# Side-chain swaps in a minibinder against a DUF1559 protein

The target is the DUF1559 domain-containing protein from *Fimbriiglobus ruber*.

Target sequence: MQKDGKKLLSWRVQILPYIDQDGLYKKFKLDEPWDSEHNKKVLEENLMPPVYALPGLTKPGEKATHLQVFVGNGAFFDADKPTAIKDVTDGTSNTIMAVNGAKAVPWTKPADIEFDPKADPKTSLLLYDDGYILLFADGSVRFASKNITADTLRKLITRAGGEVVDNRDF

Starting binder sequence: MPASLRRFIEAMRSDDPEDQYEGYLTVIALAQAVLASGGSDTPEQRRLYEEYVEIRPAYLEVLERRQ

Computed backbone of the complex, before any changes:
């Protein structure tokens, strides 16, 4: 839910009805920010849904997640407009939709990674078991070597860069 | 059909961009949870696996129609 173009709650709250978490979803006040008195209490008093945890890393009772999305500058998601599948001209099997960010965030907080095409994207990514978990727009998950180049990652992040990325490049 | 799966299919078939946005992120959250669980046998992990297996083919069909 948004107010004046600013998100109040994370997409991770928005999808709870789709992942069998409708009871938790109903505890939030959707017209209040994630850090309102009420919504902070919901965060503190309830378990983080296990879809947002990483085995071997997320501790029991943890409320922060690494699962995040890039927004802006040609990434799959835009801050200002919805994404149409026809605009994903690089193909849904070649476009990253989500990643695990280097810094964990409270799972209810609307915290996305603003894509900076001039920076090395690896600085925004969690290194997990010597590589990066990449989640593609076709719903597939792939593990990229820590040696993936910044240029290859940028091509995968953008939905319509026009560049061909060979699966052997990562 | 489970209610969560029905809600997902309705969201992906909707012309409302917000519903589509929620559909994209649902399939992603389930994909990571299934991969990250490594095939653990808790009832919750089995439920997540079953949901992912059911939703992804429907998701791919919607993507194909919208390309």
């Amino acid at each position: 839910m948004q107010k004046d173009g600013k998100k109040l709650l994370s997409w991770r709250v928005q999808i709870l009805p789709y992942i069998d978490q409708d009871g938790l979803y109903k505890k939030f006040k959707l017209d209040e920010p994630w850090d309102s008195e009420h919504n902070k209490k919901v965060l503190e008093e309830n378990l983080m849904p296990p879809v947002y945890a990483l085995p071997g890393l997320t501790k029991p009772g943890e409320k922060a997640t690494h699962l995040q999305v890039f927004v802006g500058n040609g990434a799959f998601f835009d801050a200002d407009k919805p994404t149409a599948i026809k605009d994903v001209t690089d193909g849904t099997s070649n476009t990253i939709m989500a990643v695990n960010g280097a810094k964990a965030v409270p799972w209810t907080k609307p915290a996305d990674i603003e894509f900076d095409p001039k920076a090395d994207p690896k600085t925004s990514l969690l290194l997990y078991d010597d590589g990066y978990i990449l989640l593609f727009a076709d719903g597939s998950v792939r593990f990229a070597s820590k040696n993936i180049t910044a240029d290859t990652l940028r091509k995968l992040i953008t939905r319509a860069g026009g560049e061909v990325v060979d699966n052997r490049d990562f | 059909m489970p209610a969560s799966l029905r809600r997902f299919i309705e969201a992906m078939r909707s012309d409302d961009p917000e519903d589509q946005y929620e559909g994209y992120l649902t399939v992603i959250a389930l994909a990571q949870a299934v991969l990250a669980s490594g095939g653990s046998d808790t009832p919750e992990q089995r439920r997540l696996y079953e949901e992912y297996v059911e939703i992804r083919p429907a998701y791919l069909e919607v993507l194909e129609r919208r390309q």

Every structure described here, and every gain, loss or tie, is computed rather than measured.

## E44->I/Y52->L

Q: How does E44->I/Y52->L compare with the template, meaning the best binder so far, which for now is the starting design?

A: It is predicted to underperform by a wide margin. Both swaps lie in helix 3. Binder E44 rests against target P50, which isoleucine only grazes. Binder Y52 hydrogen-bonds to the backbone of target G139, and leucine has no hydroxyl to do the same. Either loss could contribute.

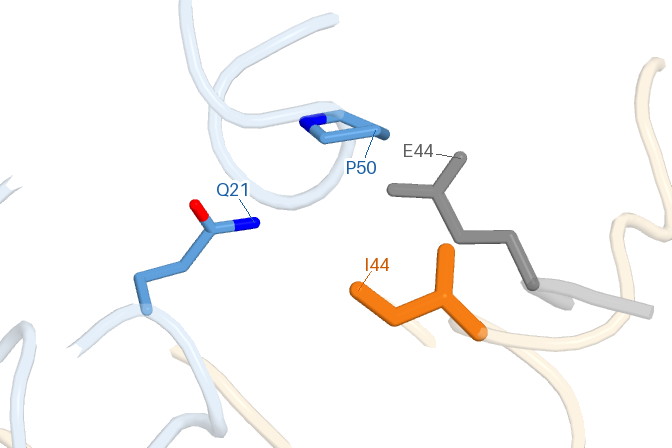
The E44->I swap near target Q21 and P50, with the old side chain in gray, the new one in orange and target residues in blue. These views use one predicted model apiece and draw its polar contacts as dashes; the text counts only contacts that most of the models share.

## F8->V/A11->M

Q: Does F8->V/A11->M reduce the binder's affinity for the target?

A: Yes, predicted affinity falls sharply. Both helix 1 positions face target Y18. Valine meets that ring more fully than phenylalanine does, but methionine loses most of alanine's contact. Binder R7 also lets go of target P17, and binder E18 loses its hydrogen bond to target Q14, suggesting that the resized side chains unsettle their surroundings.

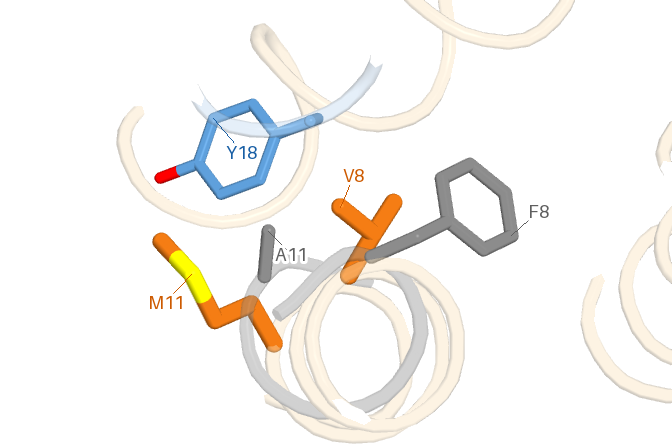
F8->V and A11->M beside target Y18.

## S4->D/R66->M

Q: Does the S4->D/R66->M mutant outperform the template at binding?

A: No, it is expected to do far worse. In helix 1, aspartate keeps serine's contact with target Y18 and adds a hydrogen bond to the backbone of target D20, but it brings two negative charges together. In helix 3, methionine lies against target I85 as arginine does. Repulsion is a plausible cause, though neither swap is tested alone.

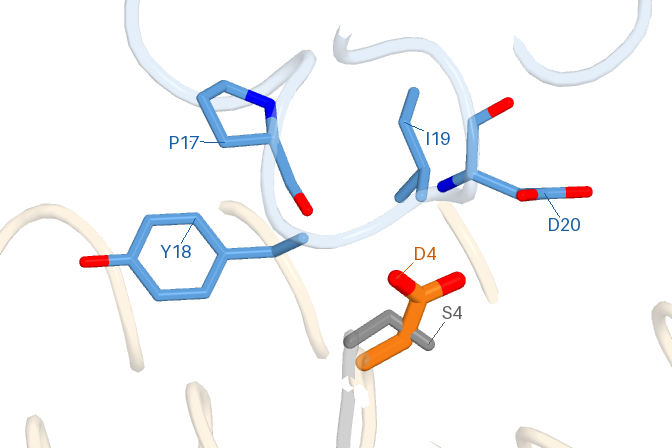
S4->D with target P17, Y18, I19 and D20.

## I28->F/A36->V

Q: Where does the I28->F/A36->V mutant stand relative to the template?

A: Behind it, by prediction. Binder I28, in helix 2, nestles against the nonpolar target residues M97, A98 and L135. Phenylalanine keeps the first two and trades L135 for A137, while valine retains alanine's contact with target P55. The chemistry stays hydrophobic, so size or shape at either site may be the problem.

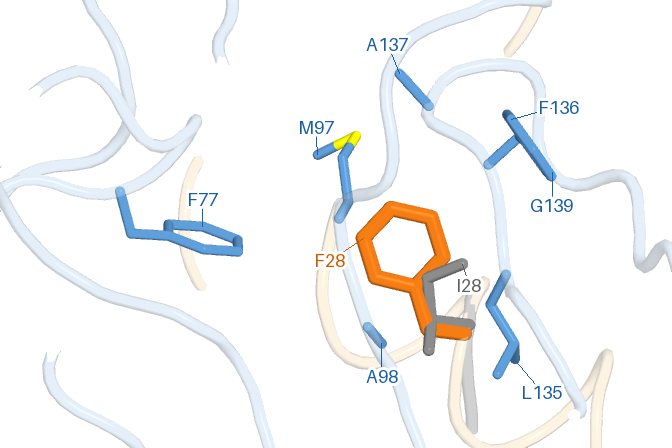
I28->F among target residues including M97, A98, L135 and A137.

## P17->E/Y21->E

Q: A colleague thinks P17->E/Y21->E binds more poorly than the template. Is that so?

A: No, modelled binding is comparable, and the template stays. Early in helix 2, binder position 17 still touches target P82. Glutamate at 21 gives up tyrosine's hydrogen bond to target K7 and contact with W11, but keeps F77, reaches P82 and bonds to the T83 backbone. These changes may roughly cancel.

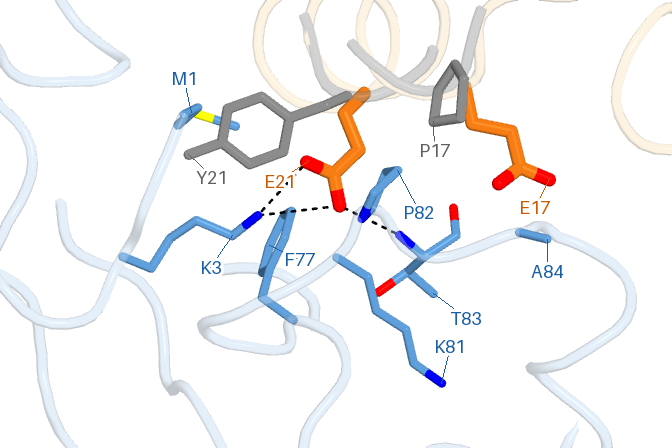
P17->E and Y21->E with target residues including F77, P82 and T83.

## R56->H/R66->F

Q: How does R56->H/R66->F affect the binder compared with the template?

A: The mutant is predicted to fall far short. Binder R56, in helix 3, forms a salt bridge with target D138. Histidine, shorter and mostly uncharged, keeps the hydrogen bond to that residue's backbone but loses the bridge and the contact with target S140. Phenylalanine at 66 still meets target I85. The missing bridge is the likelier cause, although losing R66 may matter too.

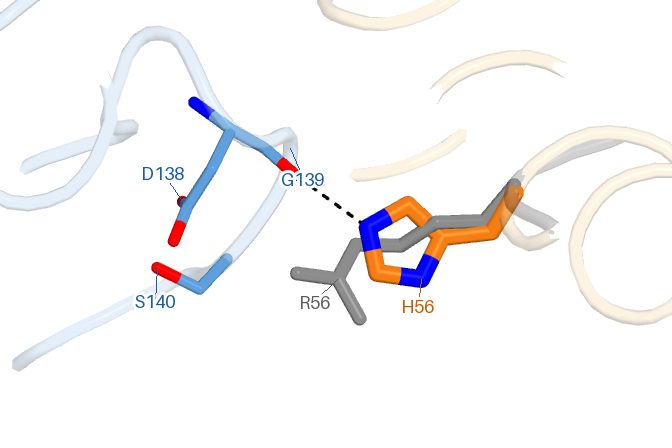
R56->H beside target D138, G139 and S140.

## Y24->F/L25->P

Q: Does Y24->F/L25->P lower affinity for the target?

A: Yes, the computed drop is large, and no reliable bound arrangement emerges. In the template, binder Y24 lies against target F76, F77, I85 and M97 and bonds to the T83 backbone, while binder L25 meets target W11 and F77. Phenylalanine lacks tyrosine's hydroxyl. Proline cannot donate a backbone hydrogen bond and probably does more harm by distorting helix 2.

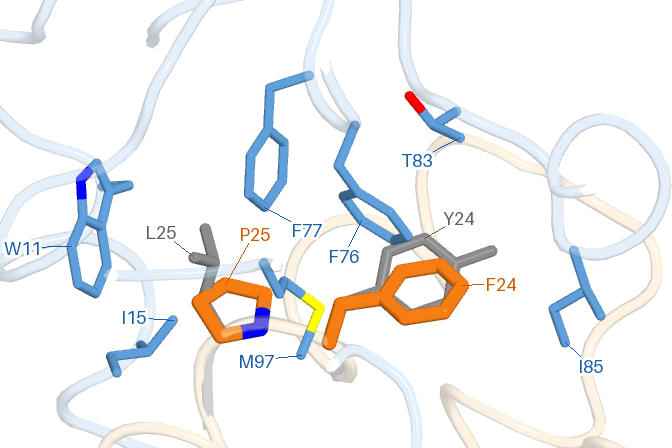
Y24->F and L25->P with target residues including W11, F76, F77 and T83.

## A36->Y

Q: Does the A36->Y mutant bind better than the template?

A: No, its predicted binding is much weaker. Binder A36, late in helix 2, sits against target P55. Tyrosine leaves that spot and only brushes target V141. The whole binder shifts, separating its A29 from target V51 and breaking its Y24 hydrogen bond to target T83. This lone swap suggests there is little room beside P55.

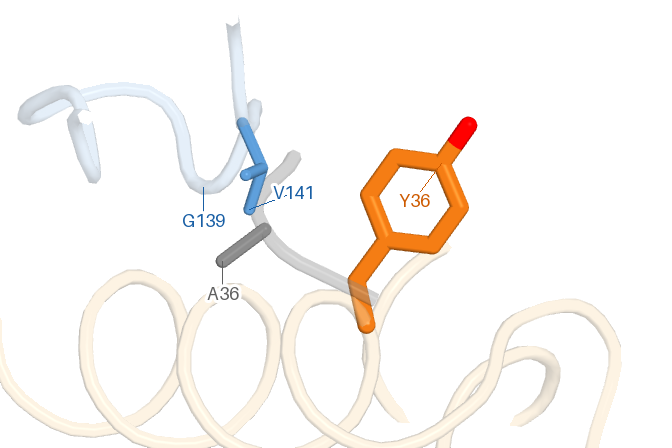
A36->Y near target G139 and V141, with the old binder overlaid on the new pose.

## P17->E/I55->W

Q: Where would you place P17->E/I55->W relative to the template?

A: Ahead in predicted binding, so both swaps join the template. Binder P17 touches target P82, whereas glutamate merely skims K81. In helix 3, binder I55 has no lasting target contact, and tryptophan only grazes target G139. Elsewhere, binder L25 gains target I15 and binder V27 gains target M97, but both also do so in the much poorer E44->I/Y52->L mutant. The contacts leave this improvement unexplained.

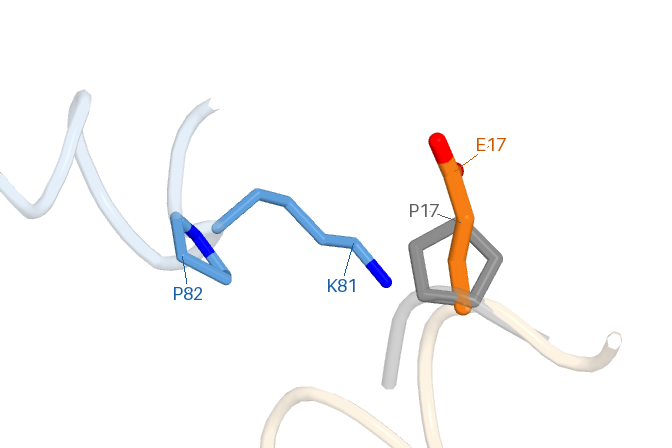
P17->E near target K81 and P82.

## S4->G

Q: My colleague expects S4->G to bind more poorly than the template. Do you agree?

A: No, computed binding is about the same, and serine stays. Glycine loses serine's contact with target Y18, but its backbone hydrogen-bonds to target D20. A side chain appears dispensable this early in helix 1.

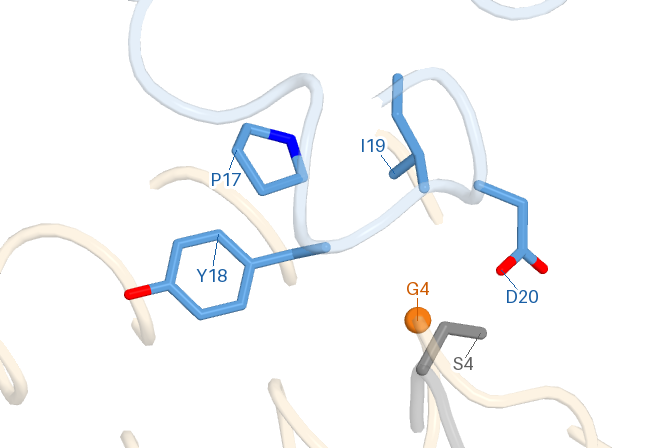
S4->G with target P17, Y18, I19 and D20.

## L25->D

Q: How does the L25->D mutant measure up to the template?

A: It is expected to underperform badly. Binder L25 fits against target W11, I15 and F77. Aspartate keeps the first two and forms a salt bridge with target K3, but loses F77, and binder E18 and E22 lose their hydrogen bonds to target Q14. Placing a charge in this greasy patch probably costs more than the bridge repays.

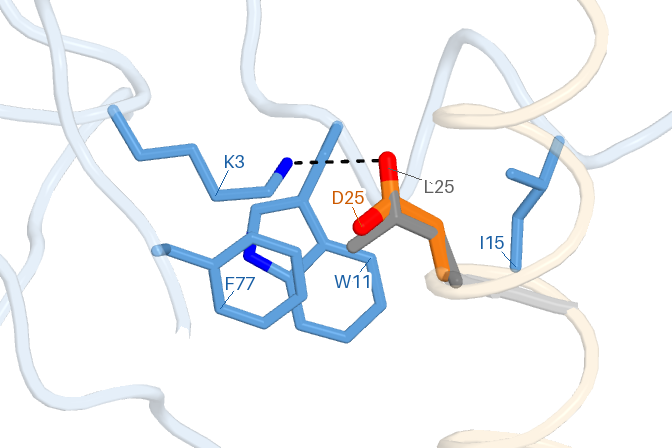
L25->D with target K3, W11, I15 and F77.

## L25->M/L35->W

Q: Does L25->M/L35->W weaken the binder's hold on the target?

A: No, it raises predicted affinity, and both helix 2 swaps are carried forward. Flexible methionine keeps target W11 and F77 and reaches V69 in place of I15. At binder position 35, leucine touches only target I133, while tryptophan spreads across Y128, I133, V141 and F143. That broader hydrophobic cover may explain the gain, though the credit belongs to the pair.

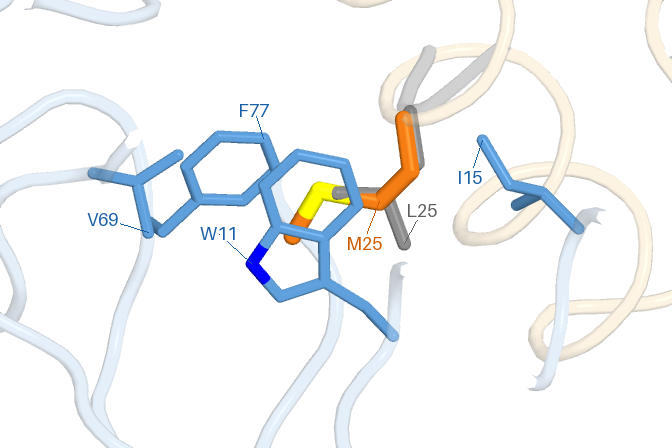
L25->M with target W11, I15, V69 and F77.

## E22->I

Q: Does the E22->I mutant outperform the template?

A: Yes, it is predicted to bind better and becomes the template. Binder E22, in helix 2, hydrogen-bonds to target Q14 and Y18. Isoleucine gives up those bonds and rests against both residues, while binder Q32 gains contact with target L135. A partly buried glutamate must shed water, so nonpolar packing may be the better bargain here.

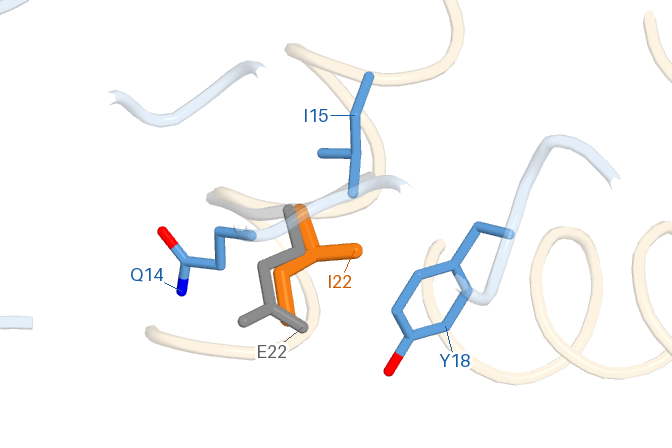
E22->I beside target Q14, I15 and Y18.

## I28->L/A31->F

Q: Could you tell me where I28->L/A31->F stands against the template?

A: Far behind in modelled binding. Leucine keeps isoleucine's contacts with target L67, M97 and A98 but exchanges F77 for W11. One turn along helix 2, binder A31 lies just within reach of target G139 and V141, and phenylalanine presses against G139. Contacts also change in helices 1 and 3, hinting that the added bulk or altered branching disturbs how the binder sits.

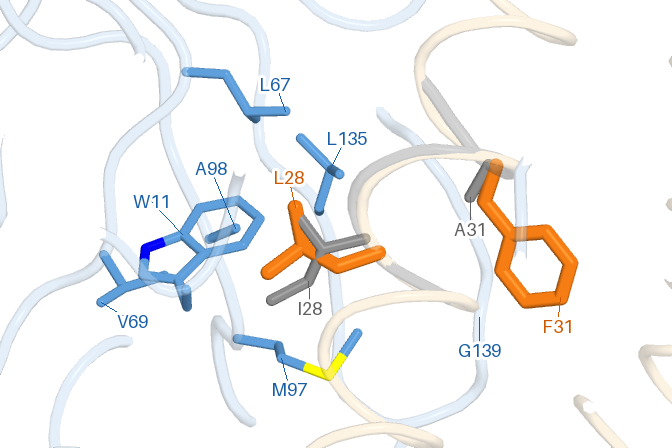
I28->L and A31->F with target residues including W11, L67, M97 and G139.

## Y21->F/L63->F

Q: Is it true, as my colleague thinks, that Y21->F/L63->F binds more poorly than the template?

A: Yes, the prediction sides with your colleague. Phenylalanine at 21 keeps tyrosine's contacts with target W11 and F77 and adds Q14. Late in helix 3, binder L63 touches target I85, T92 and D138, and phenylalanine there loses D138. The rigid ring may fit less well, but these small contact changes do not settle the cause.

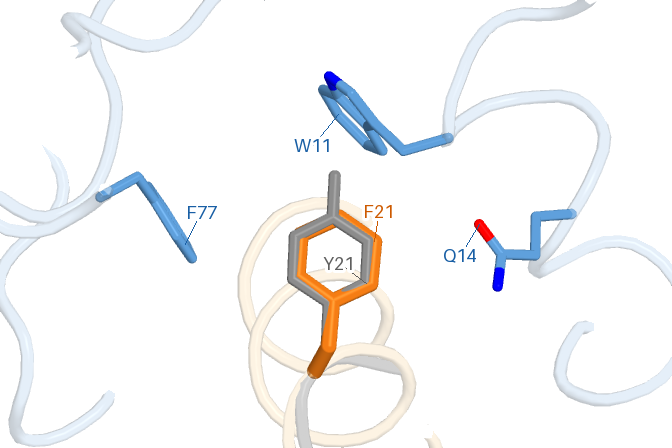
Y21->F with target W11, Q14 and F77.

## Y21->F/L60->A

Q: How does Y21->F/L60->A fare against the template?

A: It is predicted to match it, and neither swap is kept. Binder F21 again holds target W11 and F77, this time adding P82. Binder L60, in helix 3, scarcely reaches target D138, so alanine has little to lose. Since Y21->F is tolerated here, L63->F is the likelier cause of the previous mutant's decline.

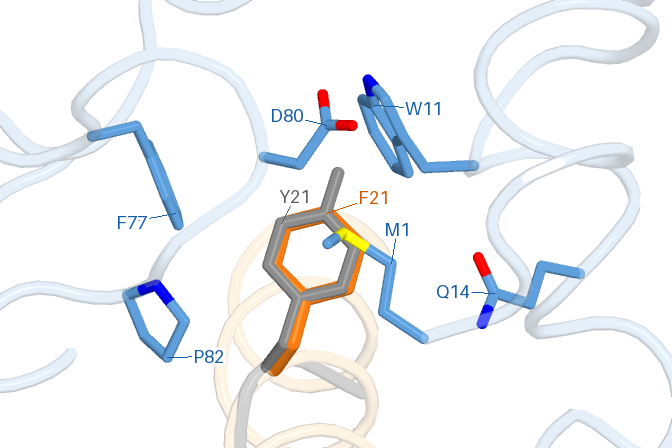
Y21->F with target residues including W11, F77 and P82.

## The resulting design

The best design overall carries P17->E/E22->I/L25->M/L35->W/I55->W. It is predicted to bind far better than the starting design, and its interface is modelled with confidence.

Final binder sequence: MPASLRRFIEAMRSDDEEDQYIGYMTVIALAQAVWASGGSDTPEQRRLYEEYVEWRPAYLEVLERRQ

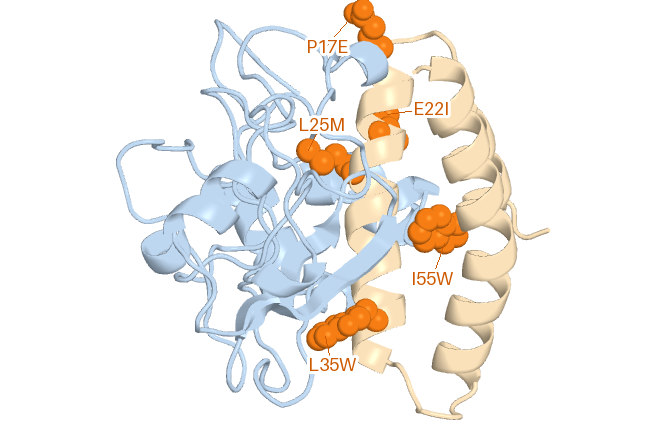
The whole final complex, with the target in pale blue, the binder in pale orange and side chains that differ from the start as orange spheres.

## What this target wants from a binder

The predictions favor a largely hydrophobic face on binder helix 2. Its Y24, M25 and I28 cover the target patch around W11, F77 and M97. Isoleucine beats glutamate at 22, against target Q14 and Y18, the only gain traced to a single swap. A broad aromatic at 35, introduced together with M25, appears to suit target I133, V141 and F143, while position 36 does best as a small alanine beside target P55.

Polar contacts flank this face: binder R7 bonds to the target P17 backbone, binder Q32 to target N100, and binder Y59 to the target A137 backbone. Binder R56 supplies a positive charge for target D138 and looks worth keeping. Binder positions 4, 21 and 60 seem more forgiving.

The predictions argue most directly against aspartate at binder position 25 and tyrosine at 36. With less certainty, because these swaps come in pairs, they also discourage proline within helix 2, an acid near target D20, replacing binder I28, and extra bulk at binder positions 11, 31 and 63.